Student: The target is an IS630 family transposase from Alphaproteobacteria: MRSGISLRDDFDGEGLRLLARQTKDAAQARRLLALASIYDDGSRSDAARLGRVTLRIVRDWVMRFNARGADGLGRLPVIRRG

The starting antibody Fv, numbered sequentially along each chain, is: VH: QVQLQESGPGLVKPSETLSLTCTVSGFSVSKVLWHWVRQAPGKGLEWLGVIHGLGAKRYNTPFTSRLTISVDTSKNQFSLKLSSVTAADTAVYYCARSVNNSVPHWGQGTLVTVSS VL: EIVLTQSPDFQSVTPKEKVTITCRASQSISKNLHWYQQKPDQSPKLLIKHASQSASGIPSRFSGSGSGTDFTLTINSLEAEDAATYYCQQHQNNRATFGQGTKLEIK

Modelled complex:
Amino acid sequence: MRSGISLRDDFDGEGLRLLARQTKDAAQARRLLALASIYDDGSRSDAARLGRVTLRIVRDWVMRFNARGADGLGRLPVIRRG
Amino acid sequence: QVQLQESGPGLVKPSETLSLTCTVSGFSVSKVLWHWVRQAPGKGLEWLGVIHGLGAKRYNTPFTSRLTISVDTSKNQFSLKLSSVTAADTAVYYCARSVNNSVPHWGQGTLVTVSS
Amino acid sequence: EIVLTQSPDFQSVTPKEKVTITCRASQSISKNLHWYQQKPDQSPKLLIKHASQSASGIPSRFSGSGSGTDFTLTINSLEAEDAATYYCQQHQNNRATFGQGTKLEIK
């Protein structure tokens, strides 16, 4: 069984935290913050706890994020200028 | 590898809008955090704000009513507009990229003078 | 808002001596404190990241320490080229702040 697929290296935890701050969907914010904790050298178990989900679901989020970036985690808030 | 270059008018009249663009090469603007920082002559560094290439942003509190930071992914650029400028806004303006909270990549800076 | 206070504001120093610059944060920032060198008419240059990690290409005479609220940049054997202004910086909760700067002059 494959384990430990690394997050893509062209994003970082601070970026995901900024995106999460501006989402209005609490579940989406939780997913972003869970992945941000992995960028900060957190375990996948810690990310599952932060996201209130199983390790299997965290793995799915990682795969979706690696494939599509932030779009793989659902919709982000539309950021208007100003 | 990652290169940032500020551009825009070096002279702006009081009450008008200061407008600068940072052109990014060697890395996609859409992926990470980009900053504007300024330094008045003889003074220290002052952080203005940050934008993620996907549009999420945060401004330093004193500037929230005057500052707009935006991104143009088609040109790989991000921009600053500061409205209602005064002589106090005269500074060297830097664009920068952060990585894990530190700021290893800086533009060369451009002096903007606010004068009649 | 996190305020960073550096000490001293200015120091005249002799080459080959050990120099210590401090930065105090108004609240705990763990190890999220970074140090920059800026020479006249140049952009800031990252020296130390996350309190104690040397940035790429930085001479070994530069070191950093601290955690929480109290941080130190040390130059173990000062060279003439180290005359510059030094800044600490934090970036927490997507807000960055800089210390006011410490200017080092030779002699």

Tutor: The structures are modeled rather than measured, so every effect on binding is a prediction.

Student: With H: and L: marking the antibody's heavy and light chains, and target residues unprefixed, the first trial is H:H52F with H:G55L. Is this variant predicted to be the better binder?

Tutor: No, predicted worse. H:H52 in CDR-H2 lies against the target's helical G15 and L19, while H:G55 has no steady contact. The variant cannot be placed reliably. Added bulk may crowd the loop, but neither substitution is isolated. The start remains the incumbent, the best design so far.

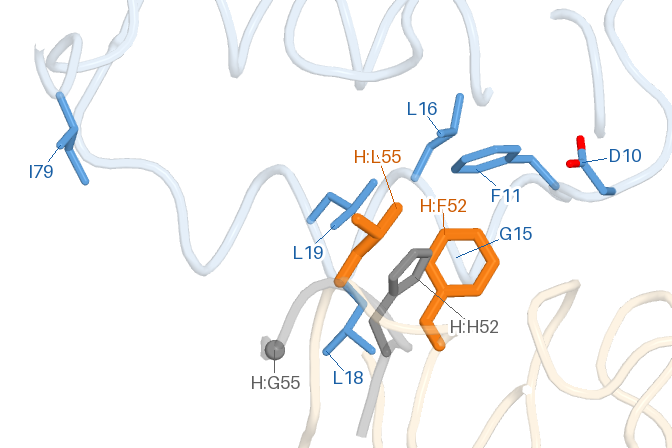
H:H52F and H:G55L are shown near G15, L18 and L19, with old side chains gray, new ones orange and target residues blue. Throughout, dashed lines are the polar contacts of just the one model drawn; the text follows the consensus of the predictions, so the two can differ.

Student: If H:K31G and H:L54D were made, would binding suffer?

Tutor: Yes, it is expected to. H:K31 in CDR-H1 forms a salt bridge with D10, despite the positive R8 nearby, and H:L54 in CDR-H2 touches L19. The new contacts are uncertain. Losing the bridge, putting a charge beside leucine, or both could be responsible.

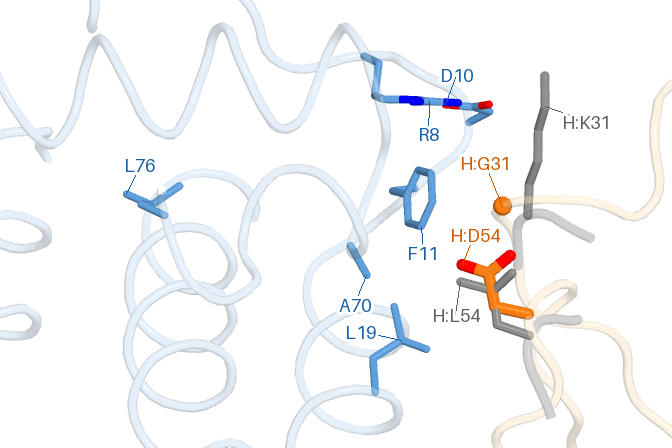
H:K31G and H:L54D are shown with the target's R8, D10, F11 and L19.

Student: Is the binder improved by H:N101R?

Tutor: It appears not; predicted binding is about the same. H:N101 in CDR-H3 rests against E14. Arginine keeps that contact and adds salt bridges to E14 and D40, but it also approaches R17, whose like charge may offset the gain. The incumbent stays.

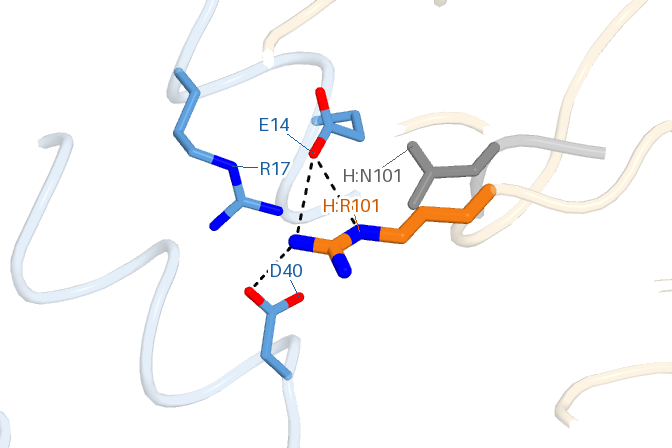
H:N101R is shown with the target's E14, R17 and D40.

Student: What happens to affinity when L:N94G is introduced?

Tutor: Predicted affinity falls. L:N94 in CDR-L3 hydrogen-bonds to the side chain and backbone of E14 and touches L18. No dependable arrangement emerges for the variant, plausibly because glycine has no side chain to supply those interactions.

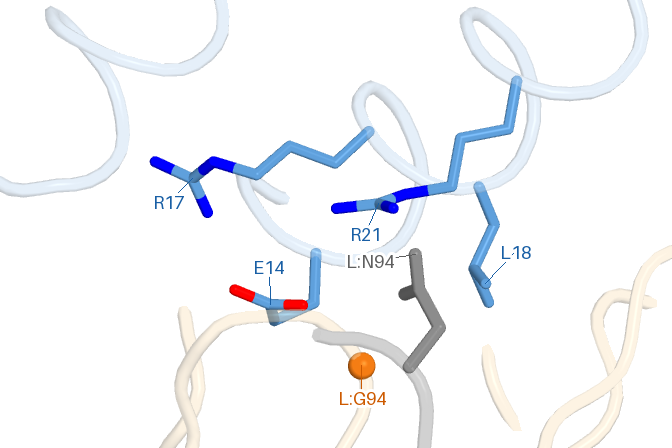
L:N94G is shown with the target's E14, R17, L18 and R21.

Student: Is the variant with H:H52N and H:A56W predicted to bind better?

Tutor: No, predicted worse. In the incumbent's CDR-H2, H:H52 meets G15 and L19, and H:A56 sits against L18 and L19. The variant's placement is uncertain. Asparagine may cover the helix less well than a ring, or tryptophan may not fit where alanine does.

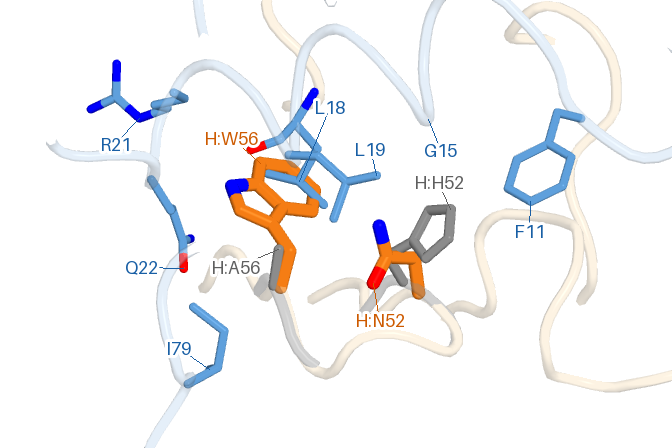
H:H52N and H:A56W are laid onto the incumbent's pose beside the target's G15, L18, L19 and Q22.

Student: Would binding suffer with L:N94W?

Tutor: Yes, modeled binding suffers. Tryptophan replaces the small amide that bonds to E14, and no trustworthy complex results. Since glycine also loses, I infer that this site prefers a modest polar side chain.

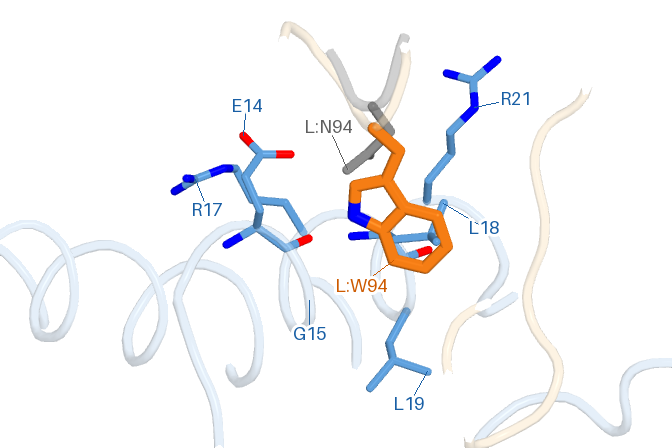
L:N94W is laid onto the incumbent's pose beside the target's E14, R17, L18 and R21.

Student: Does H:V32W improve the binder?

Tutor: It appears so; predicted binding strengthens. H:V32 in CDR-H1 reaches only F11, whereas tryptophan spreads across D9, D10, F11 and D12. Its broad ring probably covers this target loop better, outweighing a faded contact between H:N101 and E14. This variant becomes the incumbent.

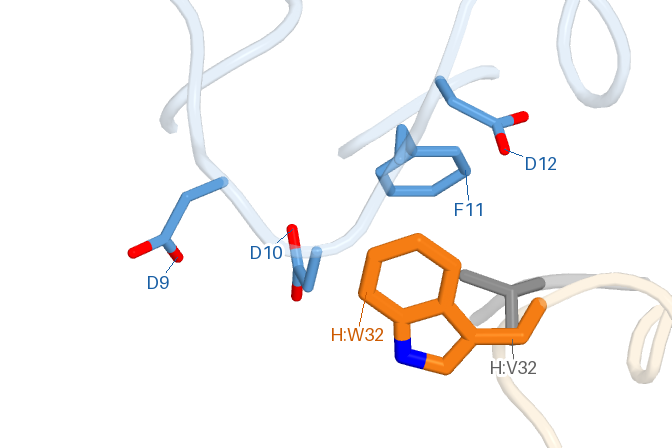
H:V32W is shown with the target's D9, D10, F11 and D12.

Student: What happens to affinity when H:N101R goes into this new incumbent?

Tutor: Computed affinity holds steady. H:N101 now only grazes E14. Arginine restores the contact and bridges to E14 and D40, while H:H52 gains contact with F11. Repulsion from R17 may again cancel the benefit, and the substitution is not kept.

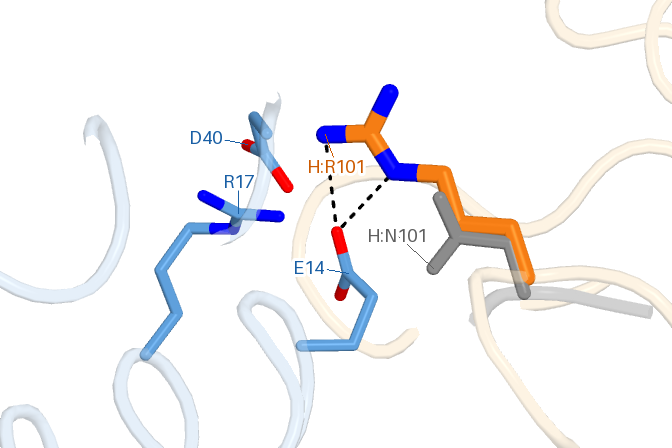
H:N101R is shown beside the target's E14, R17 and D40.

Student: Is the H:L33D variant predicted to be the better binder?

Tutor: No, predicted far worse. H:L33 in CDR-H1 nestles against E14, G15 and L18. The variant has no reliable placement, but aspartate would remove hydrophobic surface and bring negative charge near E14, a likely double penalty.

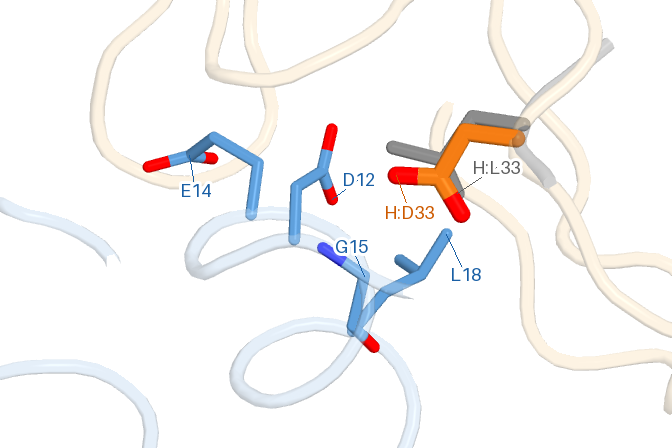
H:L33D is shown with the target's D12, E14, G15 and L18.

Student: If L:N94T were made, would binding suffer?

Tutor: No, it is predicted to hold steady. Threonine gives up asparagine's side-chain hydrogen bonds to E14, retains a backbone one, and touches R17 and R21 as well as L18. Elsewhere, H:K31 is no longer close to R8. Wider packing may repay the lost bonds. The incumbent keeps L:N94.

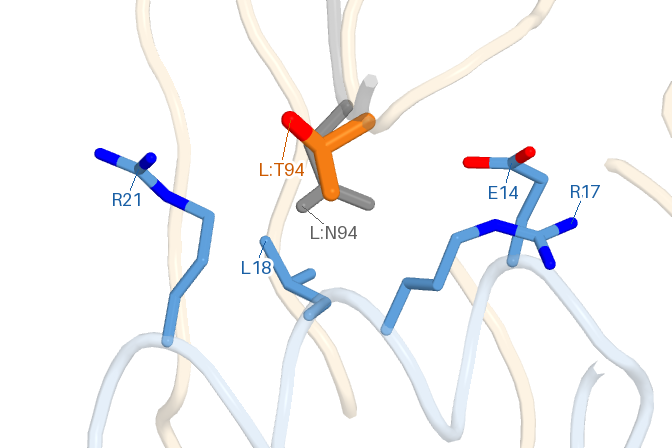
L:N94T is shown with the target's E14, R17, L18 and R21.

Student: Is the binder improved by H:R58E with H:N100L?

Tutor: It appears not; predicted binding worsens greatly. H:R58 in CDR-H2 lies against R21 despite their like charges, and H:N100 in CDR-H3 makes a backbone hydrogen bond to D12. Glutamate might seem a natural partner for R21, yet the variant settles into no credible complex. The contacts don't reveal which substitution does the damage.

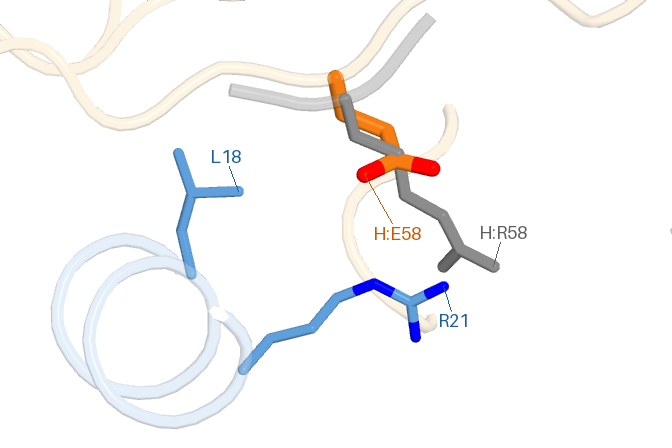
H:R58E is shown with the target's L18 and R21.

Student: What happens to affinity with L:H91F?

Tutor: Predicted affinity rises. Both rings at this CDR-L3 position contact E14, and H:H52 gains contact with F11. Phenylalanine may fit more snugly, but the contacts leave the cause unclear, since that F11 contact also appears with H:N101R without benefit. L:H91F joins H:V32W in the incumbent.

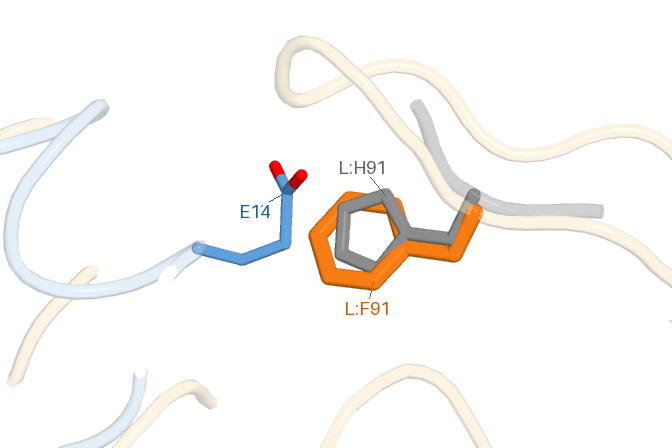
L:H91F is shown with the target's E14.

Student: Is the H:A56D variant predicted to bind better?

Tutor: No, predicted far worse. H:A56 now tucks against L18, L19 and Q22. The variant's contacts cannot be assigned with confidence, but pressing a carboxylate against leucines would probably strip away its water without offering a charged partner.

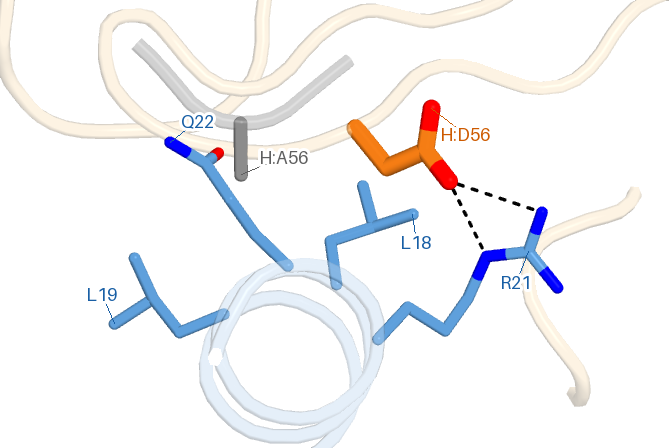
H:A56D is shown with the target's L18, L19, R21 and Q22.

Student: If H:N101R and L:N94T were made together, would binding suffer?

Tutor: No, modeled binding actually improves. H:N101 only brushes D12 and E14, while arginine bridges to E14 and D40, still near R17. L:T94 trades side-chain hydrogen bonds to E14 and L18 for packing across R17, L18 and R21, keeping the backbone bond to E14. Each substitution alone is neutral in earlier incumbents, so the gain may depend on their pairing, on L:F91, or on both. The incumbent takes up the pair.

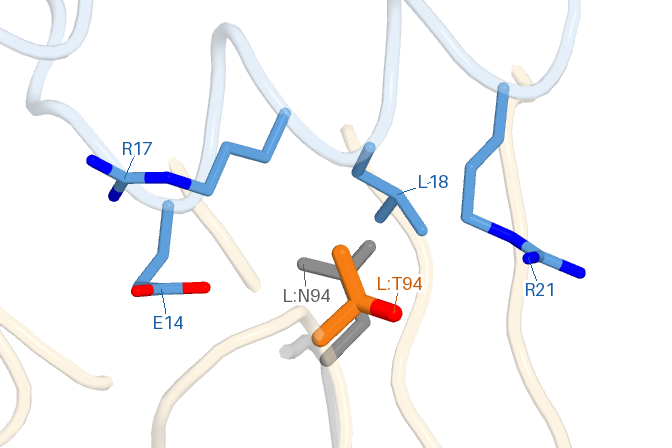
L:N94T is shown beside the target's E14, R17, L18 and R21.

Student: Is the binder improved by H:W32V with H:R58V?

Tutor: It appears not; predicted binding drops sharply. H:W32 covers D9 and D10, whereas valine scarcely reaches D10. H:V58 touches L18 instead of R21, shedding both the repulsion and the packing there. Undoing the helpful tryptophan probably contributes, though this trial cannot apportion the loss. Neither substitution is kept.

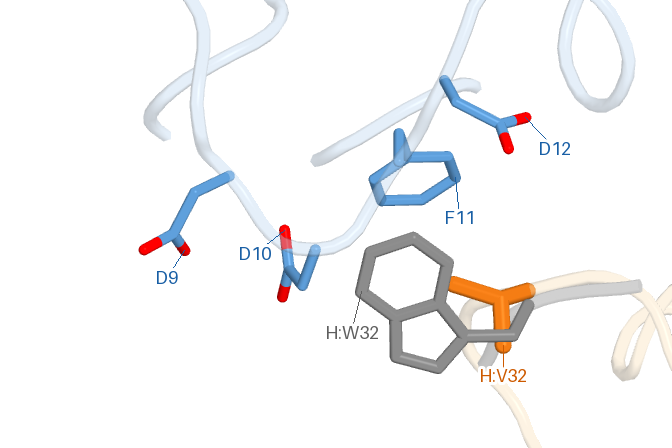
H:W32V is shown with the target's D9, D10, F11 and D12.

Student: Which design ranks best overall?

Tutor: The one carrying H:V32W, H:N101R, L:H91F and L:N94T. It is predicted to bind far better than the start, with moderate confidence in its modeled interface: VH: QVQLQESGPGLVKPSETLSLTCTVSGFSVSKWLWHWVRQAPGKGLEWLGVIHGLGAKRYNTPFTSRLTISVDTSKNQFSLKLSSVTAADTAVYYCARSVNRSVPHWGQGTLVTVSS VL: EIVLTQSPDFQSVTPKEKVTITCRASQSISKNLHWYQQKPDQSPKLLIKHASQSASGIPSRFSGSGSGTDFTLTINSLEAEDAATYYCQQFQNTRATFGQGTKLEIK

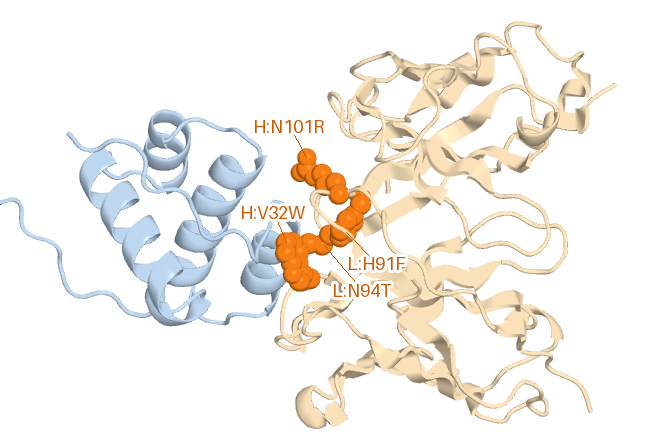
The final complex is shown with the target pale blue, the binder pale orange and side chains that differ from the start as orange spheres.

Student: What does this target want from a binder?

Tutor: The predictions favor broad coverage of the loop from D9 to D12 by tryptophan at H:32. Alongside it, H:K31 bridges to D10 and H:N100 bonds to D12, though neither is tested alone.

Along the helical face of G15, L18 and L19, they favor leucine at H:33 and small, nonpolar alanine at H:56. Avoid aspartate at either position. H:H52, H:L54 and H:R58 extend this patch and seem worth keeping, although their replacements lose only in paired substitutions.

Around E14, they favor phenylalanine at L:91 and a compact polar residue at L:94, rather than glycine or tryptophan. The best arrangement pairs threonine there with arginine at H:101, reaching E14 and D40. Avoid judging by charge alone: those salt bridges bring no predicted gain by themselves, and both variants that remove the like charge beside R21 fare far worse.